The binder covered a patch of strands and loops on a bacterial Rieske domain-containing protein, where acidic side chains lay among small and nonpolar residues and exposed backbone. It was an antibody Fv, with VH and VL each numbered sequentially here.

Target sequence: MSEYTKVASLSELSSGEMKMVTVDEEDILLANVGGTIHAVSDLCSHADASLSDGYIEEGEVECPLHGSRFNLATGEALNLPADEPLKVYEIKVEGDDILVRIT

Starting design: VH: QVQLVQSGAEVKKPGASVKVSCKASGYTFTSHRIHWVRQAPGQGLEWIGYINPKYGTTYYNQKFKNRVTMTRDTSTSTAYMELSRLRSEDTAVYYCARYDYSESAGVIIFAIWGQGTTLTVSS VL: DIQMTQSPSSLSASVGDRVTITCKASQSITLNGIKFLNWYQQKPGKAPKLLIYAASTLQSGVPSRFSGSGSGTDFTLTISPVQAEDFATYYCQQTVRSPYTFGAGTKLELK

In silico complex, binder last:
Amino acid sequence: MSEYTKVASLSELSSGEMKMVTVDEEDILLANVGGTIHAVSDLCSHADASLSDGYIEEGEVECPLHGSRFNLATGEALNLPADEPLKVYEIKVEGDDILVRIT
Amino acid sequence: QVQLVQSGAEVKKPGASVKVSCKASGYTFTSHRIHWVRQAPGQGLEWIGYINPKYGTTYYNQKFKNRVTMTRDTSTSTAYMELSRLRSEDTAVYYCARYDYSESAGVIIFAIWGQGTTLTVSS
Amino acid sequence: DIQMTQSPSSLSASVGDRVTITCKASQSITLNGIKFLNWYQQKPGKAPKLLIYAASTLQSGVPSRFSGSGSGTDFTLTISPVQAEDFATYYCQQTVRSPYTFGAGTKLELK
């Protein structure tokens, strides 16, 4: 049985857009960067802030609270005050379905 | 033409400091991080850290954290790396390299490098 | 930190040969199908030159005799056929997580 869960439709997430979804009490940021879907933890690793309230630039998301940036593909924290990476989720796209594997 | 031009060779004694410059031209200086990499004689490449010239924010390899300071001057499009408390083991060629993001591949790349600055640390 | 192990440390080849250089990461550097592995060529006294990024994508202006492959922890650079200008040192680099570490290099020498 697949461990992947549908979390959104591709048609509702255009390039440059982000969306927070919750699966099994994990808040997940979905981001469309040039047609590639990324999935990382929505909680900024420095502060109690939702990354989906920030913005995307060139494969990075910026936290709205203190301006920390994270690589959407790797979760890497790119500048202080954040210094811990985000969890990166395994994803796949099947037709219009965006699927995420929680573990 | 995108270009990084570094300052000239340096000779220093142990315990001194060195400041290497990296002048950018041919692009908007503040739009790309500048990374620093060194290469000891006959050895491989070692990543030191980077600066985001837009914000002045830095991230250092922990090996160098207490001895390296990276700065920039946006009015001259120049990045700087200062290494203090020099040791003979710091003898190396120091490179700056421009961070680029490949959106199609989803990865970072270093396609633009300075020519290198040779530092010799000897007593 | 992610260690990058290259082999061999050196090899000899003639013009026209096929050579293969390997690079192994201490942990996976592939995430969601994206391979965070670059290859560089370096000649004495010169800065590194980017050849391949994302394990297999040729940088602009790099001849098609260079190719890369691999995933997870194991990656290869292939040069076929070797030309006179290819005698140099080759480095792999991971970019999945800082510090962005390099392999120790592989020196390709004329036989």

At the start, VH met the target around V33 and G34, E58 to E60, and L78, while VL covered A73, T74, E76 and the backbone of Y89 and I91. All structures and outcomes came from computation, with nothing measured in an assay.

## VL F36Y

The first variant carried VL F36Y and was predicted to be a far looser binder than the starting design. The phenylalanine had rested against target A73 and T74, whereas the tyrosine variant could not be placed reliably. The added hydroxyl may have lacked room or a polar partner there.

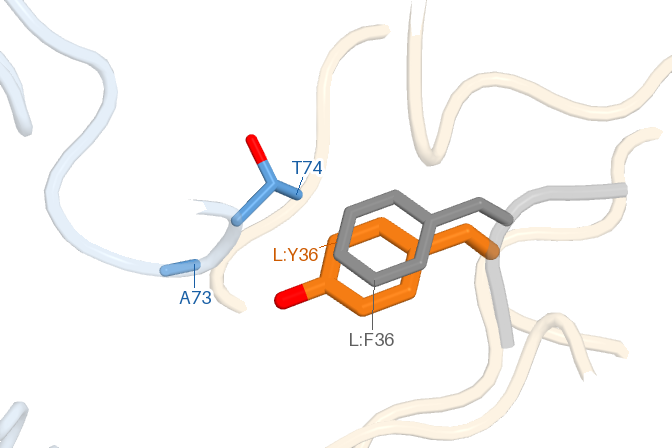
VL F36Y beside target A73 and T74, with the old side chain gray, the new one orange and target residues blue. Each close-up shows one of several predicted models, with close polar atoms joined by dashes; the discussion ignores those that don't recur across predictions.

## VL R97N

Set against the running best, the VL R97N variant bound more weakly in the prediction. The arginine had only grazed target E76, yet its replacement left the binding geometry uncertain. Its positive charge may have helped at a distance on this acidic surface.

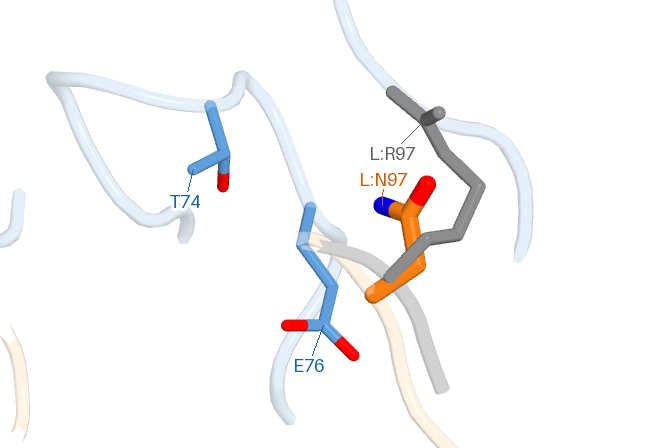
VL R97N with target T74 and E76.

## VL V96I

Swapping in VL V96I left an equally good predicted binder, and valine was retained. Both side chains lay against target T74, suggesting room for an extra carbon. Elsewhere, VL L31 traded target T74 for V88, and VH Y101 picked up target V33.

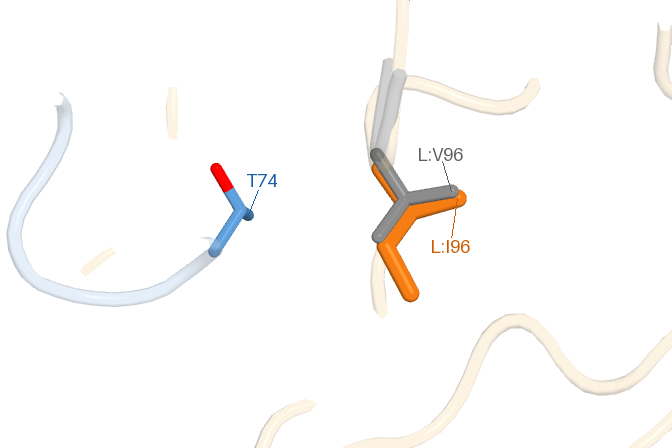
VL V96I beside target T74.

## VH E103H

The binder bearing VH E103H was predicted to engage the target less tightly than the running best. The glutamate had leaned on target V33 and G34, and with histidine no dependable arrangement emerged. The glutamate had formed no salt bridge, so the contacts left this preference unexplained.

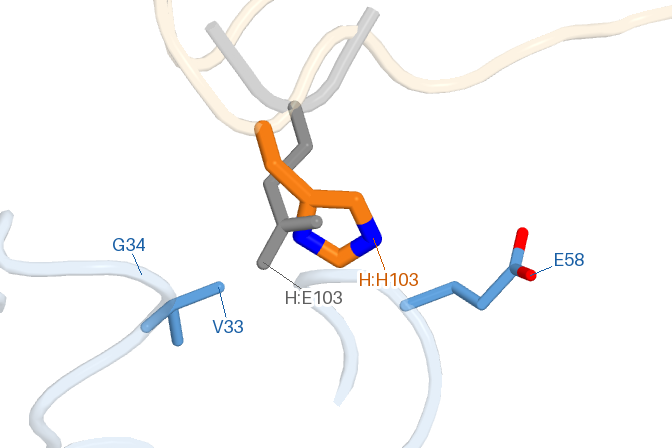
VH E103H near target V33, G34 and E58.

## VH Y50L

Next came VH Y50L, computed to be about as tight a binder as the running best and not kept. Leucine gave up the tyrosine's hydrogen bond to the target L78 backbone and only brushed that residue. Meanwhile, VH Y55 gained a hydrogen bond to the target's own Y55, and VH R33 approached the like-charged target R69. The lost bond was perhaps minor, or offset by the new one.

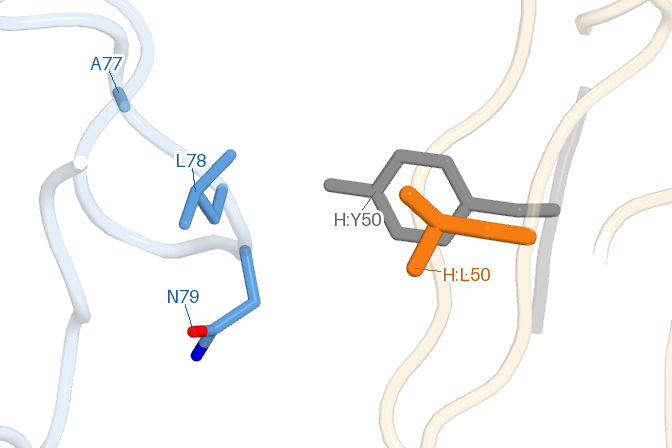
VH Y50L with target A77, L78 and N79.

## VH I108Y

Compared with the running best, the VH I108Y variant was predicted to bind tighter, and it was carried forward. Isoleucine had made no lasting contact, but tyrosine lay against target E60 and hydrogen-bonded to it and to the G59 backbone. Its longer reach and polar tip probably explained the gain. VH Y99 lost its own bond to target E60, while VH Y101 gained packing against target V33, and VL N32 against target I91.

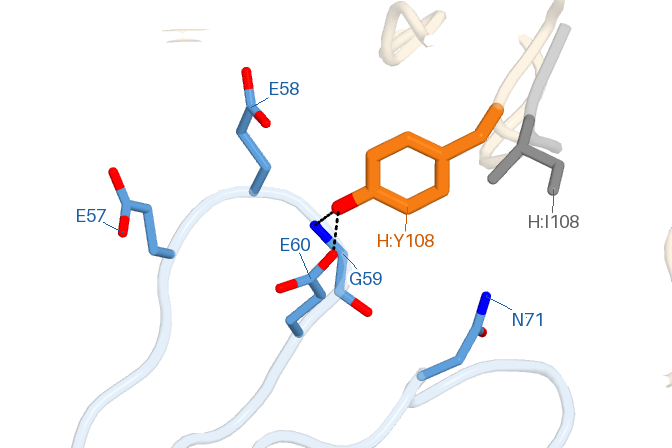
VH I108Y among target E57, E58, G59, E60 and N71.

## VH G106S

Introducing VH G106S gave a stronger predicted binder, which became the running best. Glycine had skimmed target A73, and serine extended that light contact to T36 and H38. Such faint contacts hardly explained the gain, though replacing a flexible glycine may have steadied CDR-H3.

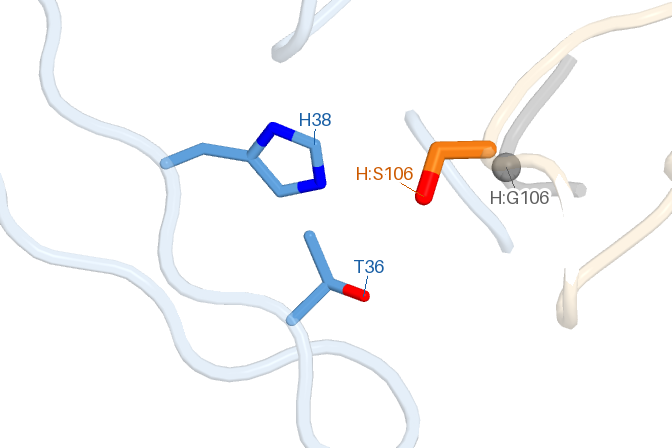
VH G106S near target T36 and H38.

## VL N32K

With VL N32K, the binder was expected to hold the target far less tightly than the running best. Asparagine had hydrogen-bonded to the backbone of target Y89 and I91 and nestled against I91. The lysine variant had no trustworthy placement, probably because a long, charged side chain could not reproduce the short amide's backbone pairing.

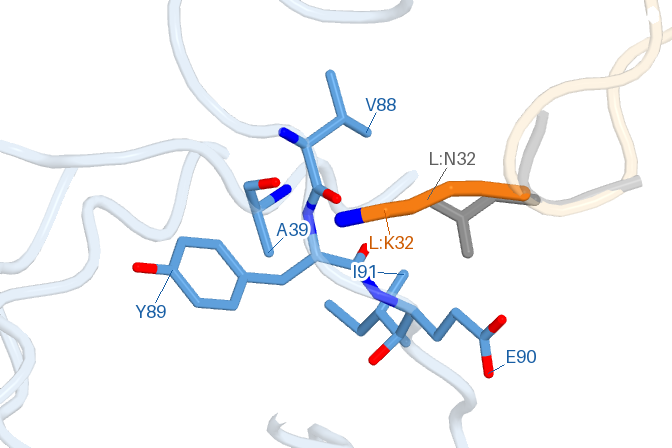
VL N32K laid onto the earlier design's pose, near target V88, Y89, E90 and I91.

## VH Y108R

VH Y108R was evaluated next and gave a far looser predicted binder than the running best. The tyrosine's bonds to target G59 and E60 gave way to an uncertain complex. Although arginine might seem suited to nearby glutamates, the site apparently favored the shape of a ring and hydroxyl over a flexible positive charge.

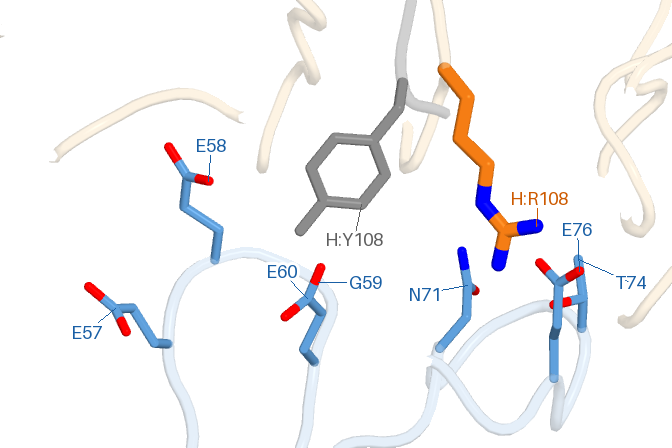
VH Y108R laid onto the earlier design's pose, with target residues including E58, G59 and E60.

## VL V96L

The VL V96L variant and the running best were predicted to bind about the same, so valine stayed. Leucine kept the contact with target T74, and VL L31 again shifted from target T74 to V88. As with isoleucine, the exact shape of the branched side chain seemed to matter little.

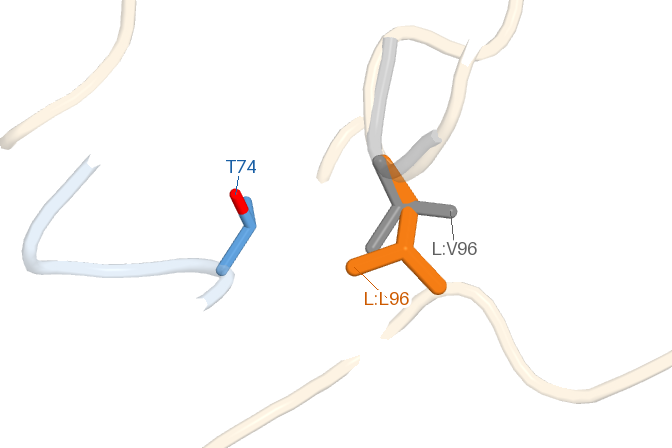
VL V96L beside target T74.

## VL F36S

Swapping in VL F36S left a weaker predicted binder. Serine scarcely reached target T74, where phenylalanine had covered both A73 and T74. VL I34 gained contact with target A73, but VH Y108 lost its bond to the target G59 backbone. Together with the tyrosine result, this suggested a site suited to a bulky side chain without a polar tip.

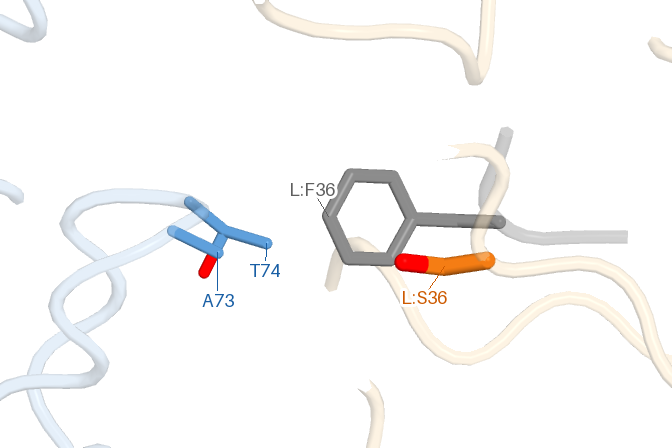
VL F36S beside target A73 and T74.

## VH R33H

The binder bearing VH R33H was modelled as engaging the target less tightly than the running best. Arginine had formed a salt bridge with target E60, which the shorter, mostly neutral histidine hardly reached. That bridge apparently outweighed any repulsion between the arginine and nearby target R69.

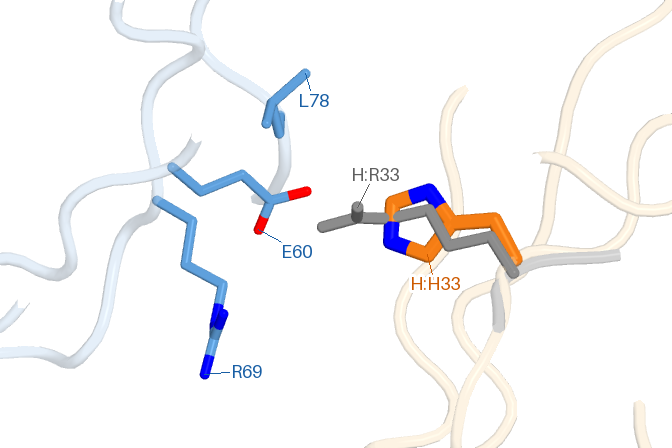
VH R33H with target E60, R69 and L78.

## VL Y100K

The substitution VL Y100K produced a binder predicted to be much looser than the running best. Tyrosine had both pressed against target E76 and hydrogen-bonded to it, while the lysine variant could not be positioned with confidence. An opposite charge alone seemed a poor replacement for the ring's packing and well-placed hydroxyl.

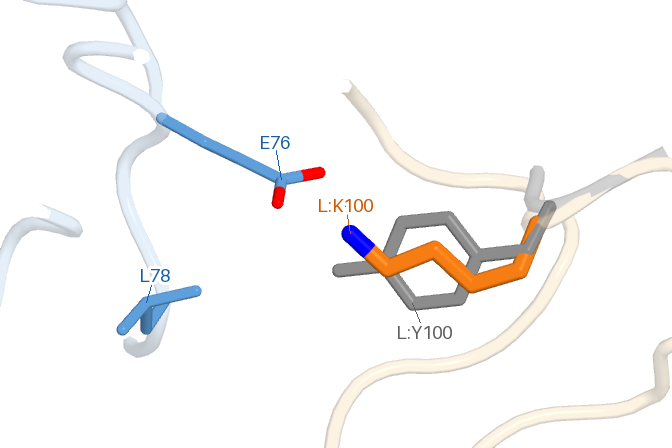
VL Y100K laid onto the earlier design's pose, beside target E76 and L78.

## VH T57D

Against the running best, the VH T57D variant was computed to bind tighter, and it was kept. Threonine had merely brushed target N79, whereas aspartate settled against it and formed a salt bridge with target R69. Pairing that arginine, which lay close to the positive VH R33, plausibly drove the gain, even as VL V96 lost contact with target T74.

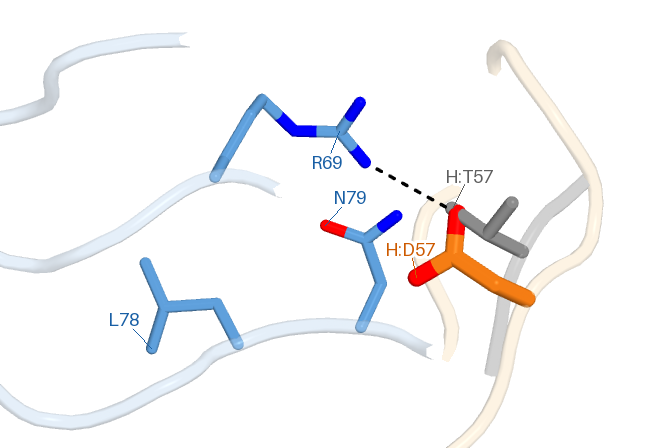
VH T57D with target R69, L78 and N79.

## VL S98A

Putting in VL S98A left predicted binding about as good as before, and serine was retained. Alanine lost the side-chain hydrogen bond to target E76 but kept the one from its own backbone, and VL V96 regained target T74. The serine hydroxyl therefore looked dispensable.

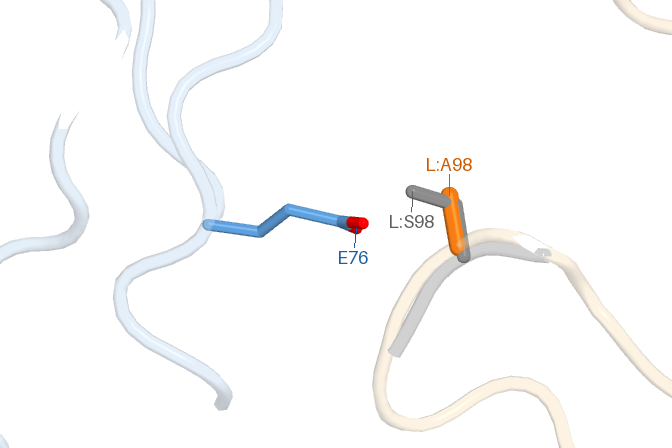
VL S98A beside target E76.

## VH S102I

The binder carrying VH S102I was predicted to engage the target about as tightly as the running best, which stayed in place. Neither side chain made persistent contact with the target, consistent with that result. Elsewhere, VL V96 regained target T74 and VH Y108 lost its bond to the target G59 backbone.

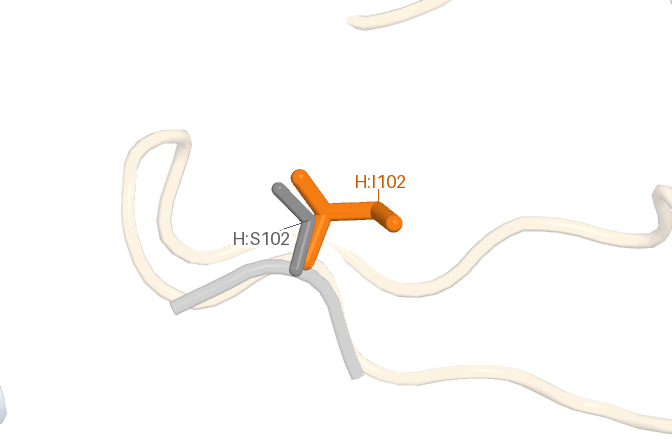
VH S102I, with no target residue close enough to be drawn.

## The overall best design

The best design combined VH T57D/G106S/I108Y with an unchanged VL. It was predicted to bind far better than the start, and its interface was modelled with confidence.

Final design: VH: QVQLVQSGAEVKKPGASVKVSCKASGYTFTSHRIHWVRQAPGQGLEWIGYINPKYGDTYYNQKFKNRVTMTRDTSTSTAYMELSRLRSEDTAVYYCARYDYSESASVYIFAIWGQGTTLTVSS VL: DIQMTQSPSSLSASVGDRVTITCKASQSITLNGIKFLNWYQQKPGKAPKLLIYAASTLQSGVPSRFSGSGSGTDFTLTISPVQAEDFATYYCQQTVRSPYTFGAGTKLELK

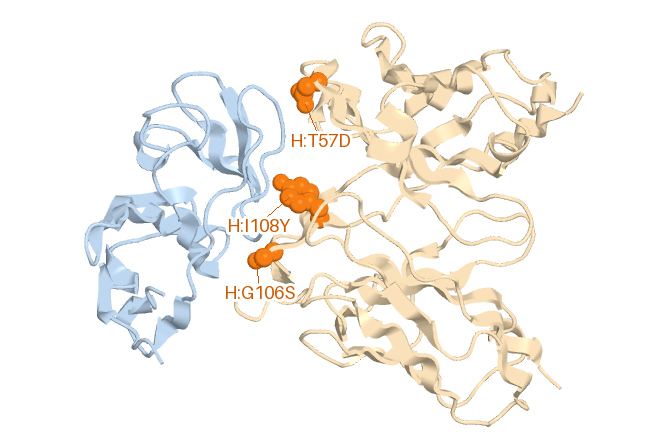
The whole final complex, with the target pale blue, the binder pale orange and the side chains of VH T57D/G106S/I108Y as orange spheres.

## What this target wants

The predictions favored charges with specific partners: arginine at VH 33 for target E60, and aspartate at VH 57 for target R69. They also favored tyrosines that both packed and hydrogen-bonded, at VH 108 against target E60 and at VL 100 against target E76. Asparagine at VL 32 suited the backbone of target Y89 and I91, and phenylalanine at VL 36 suited target A73 and T74. Serine at VH 106, glutamate at VH 103 and arginine at VL 97 were preferred for less clear reasons.

VL 96 accepted valine, isoleucine or leucine, and VH 50, VH 102 and VL 98 each tolerated the substitution tried. The largest predicted losses came from adding a hydroxyl to VL F36 and from replacing VL N32 or VL Y100 with lysine, or VH Y108 with arginine. Despite the acidic surface, the predictions argued against trading a fitted ring or amide for a long, positive side chain.